The site on this thioredoxin-like fold domain-containing protein from Desulfofundulus poses a mixed chemical problem. It is made mostly of loops, where nonpolar side chains lie among polar groups and exposed backbone, so a binder has to cover the greasy parts without leaving buried hydrogen-bonding groups unpaired. All structures and binding outcomes here are computed, not measured.

Target sequence: MGKRVNILIFGTTPPCQKCLQAEKEARQAAARFPPGEVAVEKQDALSETGQKYGIVITPAVVMNGRVVSAGRLLKEPELVELIRKEMGD

Starting binder, a nanobody: QVQLQESGGGLVEAGGSLRLSCLGSGLNFGRYTWGWFRQAPGKEREFVASISPSGGRTNYADSVKGRFTISRDNAKNTVYLQMSSLKPEDTAVYYCAGIDNSDRIVWGQGTQVTVSS

Modelled complex:
């Protein structure tokens, strides 16, 4: 069993179209894993947390504190692979 | 094409007040959240405050809660930061930030605020 994965989706408020899709893809990817193993949270890019991770373009994805995408939409299959890698495969 | 211009900075004594303004051009101003950030010499830029499109939701860094008020006038494409009870620790370059039509964060050039003890 690998470690729990926390995904932050940075976007606009209200969410832009790509931000909505990025959240959807991440939640779909998370749903491929047992409950409680993958968490997805939305964050505003113009926030304290956004500054912490140096977010400059939306959507952006941060997985367990590491920026894995900025300005590029990650689709569900790629996100599933990133989650598996983070869990320690 | 997208430009933000801050104004209203200056030198003020501790306990004093300043009002910063940020005028946006070429932005979808009324659509998105706007924010204020600051950077003190030798420090990382930090979040100060943000305001929702309608103005109904605001967020503040703990260090400025109760002293700073963010507001916006969408008809004038302007966001404001009312600063009161200023402390020397508030000395910084203040930047406003918004979101452009390409979903990038856009920053102004900054306005200096200096609070003397």

Numbering runs sequentially along each chain, not by an antibody scheme. Each round mutates the baseline, the best design so far, and is compared with it.

Round 1 makes T33→R and G35→D in CDR1, and the modelled interaction gets much weaker. In the baseline, T33 hydrogen-bonds to the backbone of target T13 and rests against target L46, which G35 only grazes. The variant cannot be placed reliably, but two larger, charged residues plausibly suit that leucine poorly. Both mutations are dropped.

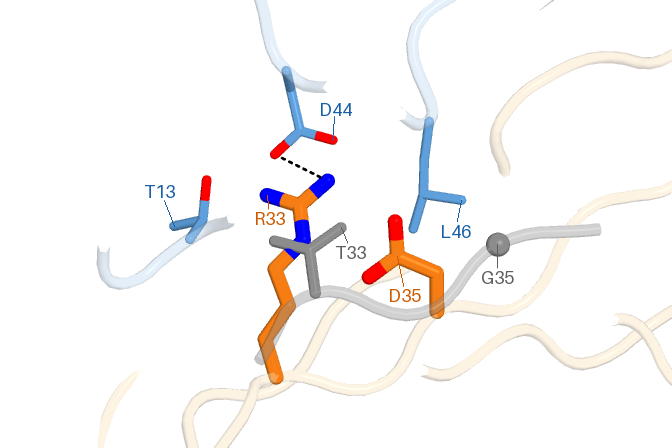
T33→R and G35→D with target T13, D44 and L46; in close-ups, old side chains are gray, new ones orange and target residues blue. Only one of the repeated predictions is pictured each time, with dashes for its possible hydrogen bonds; only those that persist from model to model count as bonds in the text.

Round 2 pairs W34→V in CDR1 with P53→F in CDR2, leaving the modelled interaction about the same. Position 34 skims target L46 with either side chain. P53 lies against target P14, whereas the phenylalanine only brushes target T13 and P14, suggesting that the proline contact contributes little. The baseline stays.

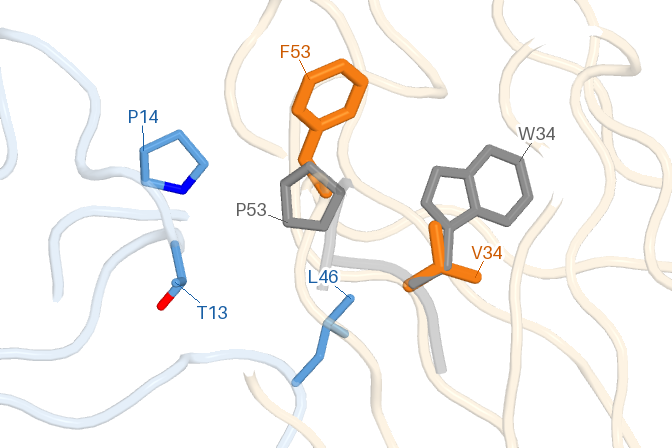
P53→F and W34→V with target T13, P14 and L46.

With R31→I in CDR1 and D103→E in CDR3, round 3 has no appreciable effect on the modelled interaction. Position 31 remains at the fringe of the site. E103 reaches target T12 and C16 and keeps the hydrogen bonds to target T58, which come from the binder's backbone and so need not depend on side-chain length. Neither mutation is kept.

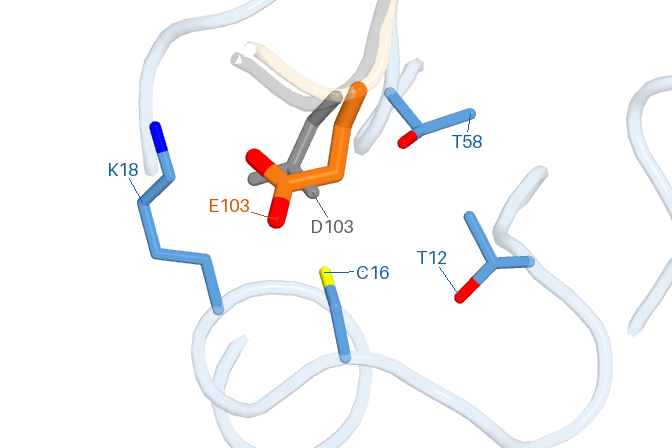
D103→E with target T12, C16, K18 and T58.

Round 4 puts S102→R and I105→T into CDR3, and the modelled interaction weakens sharply. S102 has little contact, but I105 sits against target A45, L46 and V56 and pairs its backbone with that of V56. No dependable binding geometry emerges for the variant, which is discarded. A hydroxyl in this nonpolar patch is a likely cost, though the bulky arginine may also interfere.

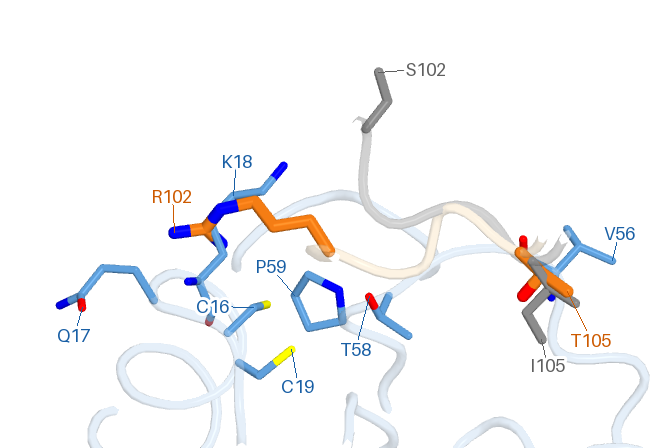
I105→T and S102→R, overlaid on the baseline pose, with target C16, Q17, K18, C19, V56, T58 and P59.

T33→E in CDR1 and I105→S in CDR3 make the modelled interaction much weaker in round 5. Both original residues touch target L46, so adding a charge at one and stripping nonpolar surface from the other probably leaves it poorly covered. The variant's placement is too uncertain to confirm this, and the starting design remains the baseline.

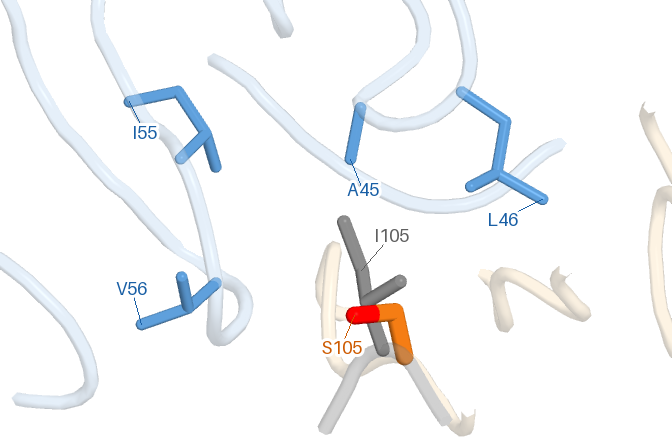
I105→S, overlaid on the baseline pose, with target A45, L46, I55 and V56.

Round 6 combines I99→Y and I105→V in CDR3, and the modelled interaction gets much stronger. I99 offers only nonpolar contact with target T12 and L46. The tyrosine retains this, extends to target D44 and A45, and hydrogen-bonds to D44 and the backbone of A45 and L46. V105 gives up target A45 but holds its other contacts, including the backbone pairing. Elsewhere, binder Y32 gains contact with target P14, and binder D103 with target C16. A ring that covers nonpolar surface while supplying a polar partner seems the likelier source of the gain, although the mutations are not separated. Both enter the baseline.

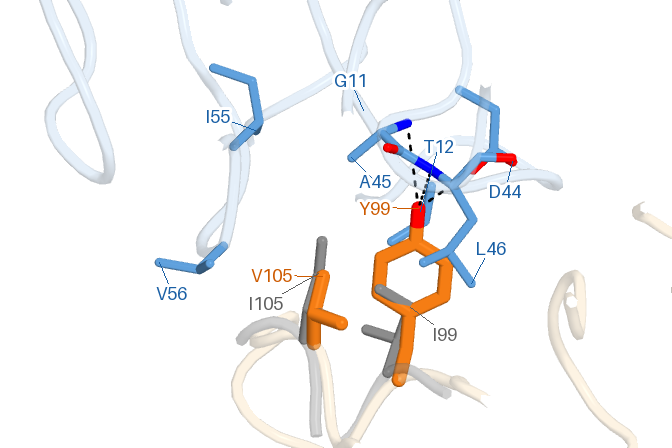
I99→Y and I105→V with target G11, T12, D44, A45, L46, I55 and V56.

In round 7, W34→V in CDR1 and S50→M in CDR2 greatly weaken the modelled interaction. Both original residues merely graze target L46, and the variant has no trustworthy placement, so contacts do not explain the result. Losing the tryptophan could disturb the nanobody's own packing, yet round 2 tolerates that mutation. The pair is dropped.

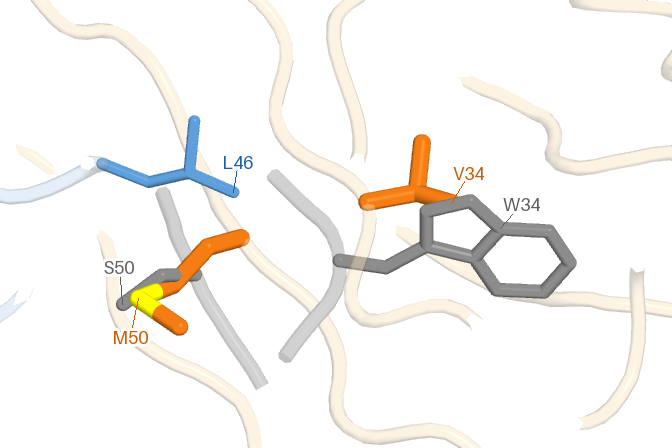
S50→M and W34→V with target L46.

Round 8 brings Y32→R in CDR1 and N101→G in CDR3, and the modelled interaction strengthens. Y32 leans on target T12 and P14; the arginine stays against T12 and hydrogen-bonds to the backbone of P14, whose carbonyl is a natural partner for it. Position 101 has no persistent target contact either way, though glycine may alter the loop's flexibility. The gain comes despite binder P53 losing target P14, and binder D103 losing target C16 and its backbone-to-backbone bond with target T58. Both mutations are carried forward.

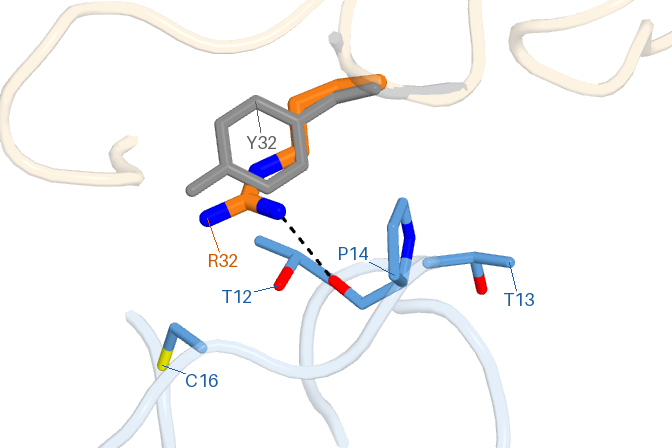
Y32→R with target T12, T13, P14 and C16.

S50→M alone, in round 9, gives a stronger modelled interaction. The CDR2 serine makes no lasting contact in this baseline, while the longer methionine reaches target S47, probably filling spare room. It joins the baseline. The contrast with round 7 suggests that the loss there depends on W34→V or on the different surrounding sequence.

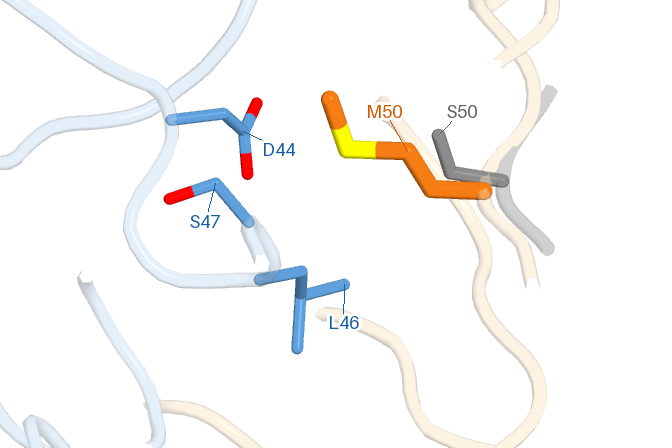
S50→M with target D44, L46 and S47.

Round 10 makes G35→N in CDR1 and Y99→V in CDR3, and the modelled interaction becomes far weaker. Y99 by now hydrogen-bonds to the backbone of target G11 as well as to its earlier partners. Valine makes none of these bonds and touches target T12 and T58 instead, while N35 stays marginal to target L46. The binder shifts: its R32 loses hold and its E44 approaches the like-charged target E48. A new salt bridge from binder D103 to target K18 evidently does not compensate, and the baseline stands.

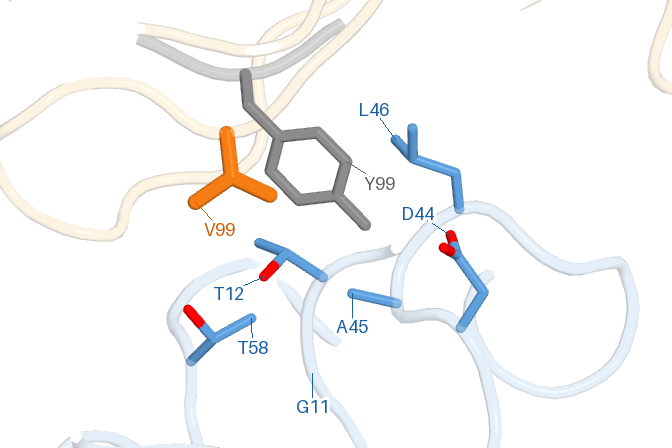
Y99→V with target G11, T12, D44, A45, L46 and T58.

After W34→Y in CDR1 and G98→L in CDR3, round 11 shows a much weaker modelled interaction. Neither original residue does more than brush target L46, and the variant cannot be positioned with confidence. The contacts offer no explanation, though leucine may not fit the space or backbone shape that glycine allows. Neither is retained.

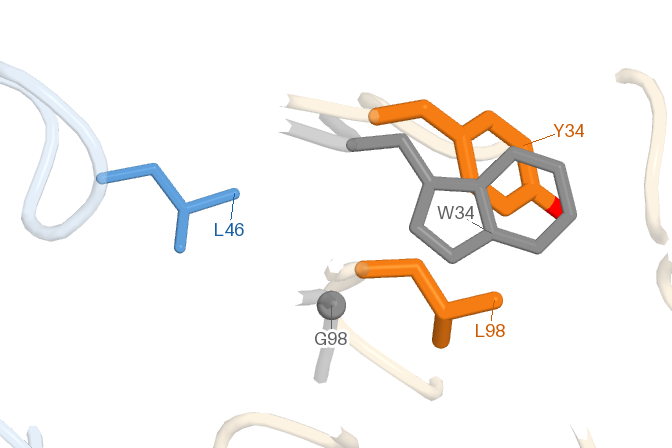
G98→L and W34→Y with target L46.

Round 12 introduces P53→N in CDR2 and V105→M in CDR3, weakening the modelled interaction greatly. Position 53 trades target T13 for P14. M105 adds contact with target A45 but loses the backbone pairing with target V56. Binder T33 also comes off target L46, and binder Y99 loses its bond to target G11. The longer side chain may be prying its neighbours away. The baseline is unchanged.

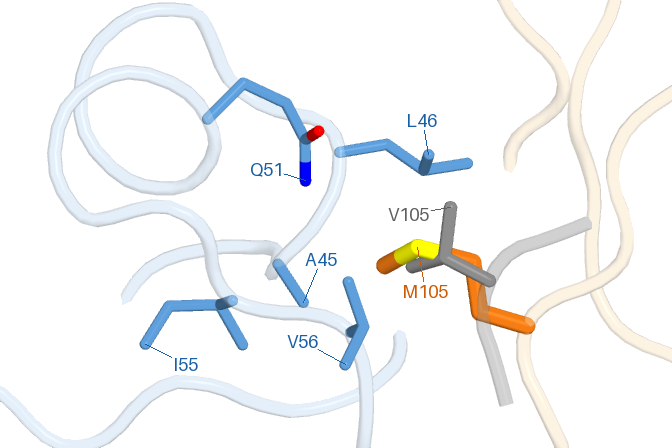
V105→M with target A45, L46, Q51, I55 and V56.

With T33→S in CDR1 and Y99→I in CDR3, the modelled interaction gets much weaker in round 13. Serine preserves the hydrogen bond that T33 now makes to target D44, but not its close fit against target D44 and L46. Isoleucine still touches target T12 and L46 but lacks the tyrosine's hydrogen bonds, and binder R32 loses its bond to target P14. Nonpolar contact alone seems a poor substitute at position 99. Both mutations are discarded.

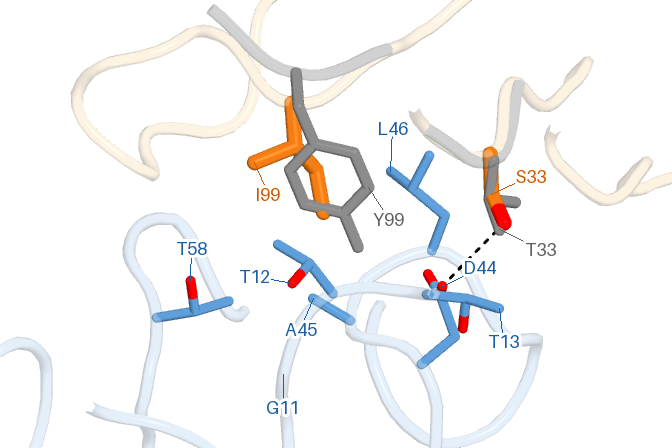
Y99→I and T33→S with target G11, T12, T13, D44, A45, L46 and T58.

Round 14 changes only R32→W in CDR1, and the modelled interaction is far weaker. Tryptophan still lies against target T12 but makes no hydrogen bond to the backbone of target P14. CDR3 also rearranges, gaining backbone bonds to target T58 while its D103 leaves target T12 and its R104 leaves target I57. A slender, flexible donor appears to suit this loop better than a broad ring, and R32 stays.

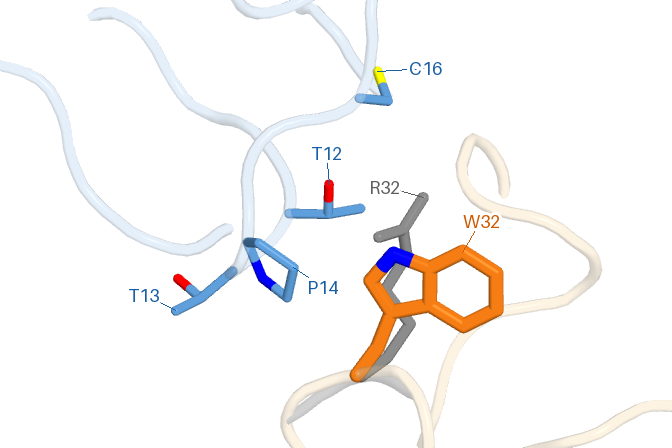
R32→W with target T12, T13, P14 and C16.

G98→L and Y99→M, both in CDR3, leave the modelled interaction much weaker in round 15. No reliable complex is predicted. Methionine cannot reproduce the tyrosine's hydrogen bonds around target D44, but G98→L also features in the loss in round 11, so either could be responsible. The baseline holds.

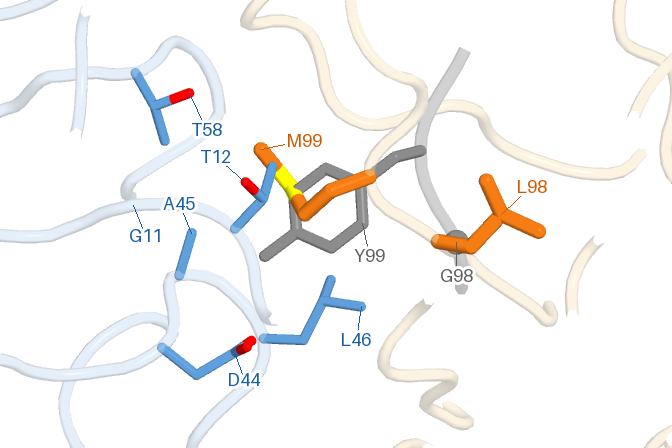
Y99→M and G98→L with target G11, T12, D44, A45, L46 and T58.

Round 16 pairs P53→D in CDR2 with D103→E in CDR3, and the modelled interaction gets weaker. Position 53 moves from target T13 to P14, while E103 keeps the aspartate's contacts and adds target C16. These changes do not clearly explain the loss. Since round 3 tolerates D103→E, a charge beside the target's proline is the likelier cost. Neither mutation is kept.

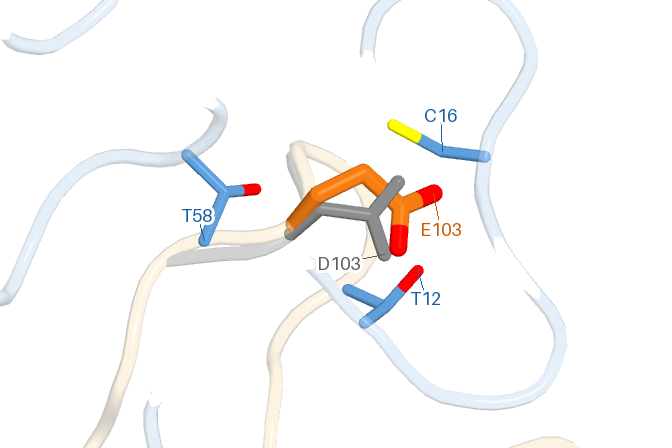
D103→E with target T12, C16 and T58.

The best design is that of round 9, carrying Y32→R, S50→M, I99→Y, N101→G and I105→V. Its interface is confidently predicted, and its modelled interaction is much stronger than that of the starting nanobody.

Final sequence: QVQLQESGGGLVEAGGSLRLSCLGSGLNFGRRTWGWFRQAPGKEREFVAMISPSGGRTNYADSVKGRFTISRDNAKNTVYLQMSSLKPEDTAVYYCAGYDGSDRVVWGQGTQVTVSS

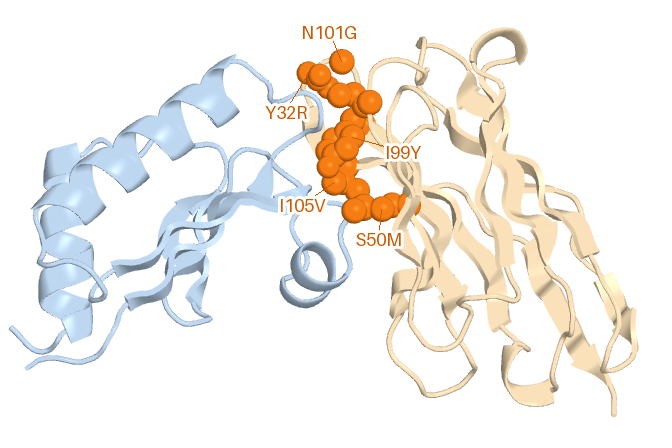
The final complex, with the target pale blue, the binder pale orange and side chains that differ from the start as orange spheres.

The predictions favor a binder that surrounds target L46 with nonpolar surface while hydrogen-bonding to the nearby loops. Tyrosine at binder position 99 does both, engaging target D44 and the backbone of G11, A45 and L46. Every variant that replaces it fares much worse, though each carries another mutation too. Position 105 suits a compact, branched nonpolar residue that preserves backbone pairing with target V56, and position 33 suits threonine, which serves target D44 and L46 together. Arginine at 32 reaches the backbone of target P14, methionine at 50 reaches target S47, and the binder's framework aromatics F37, F47 and W107 cover the helix at target E48 and Q51.

The predictions argue against tryptophan at binder position 32 and, on the less certain evidence of paired mutations, against charge at 33, polar or long side chains at 105, purely nonpolar ones at 99, and added bulk at glycines 35 and 98. Extra contact is not expected to pay when it costs the hydrogen bonds made by positions 32, 99 and 105.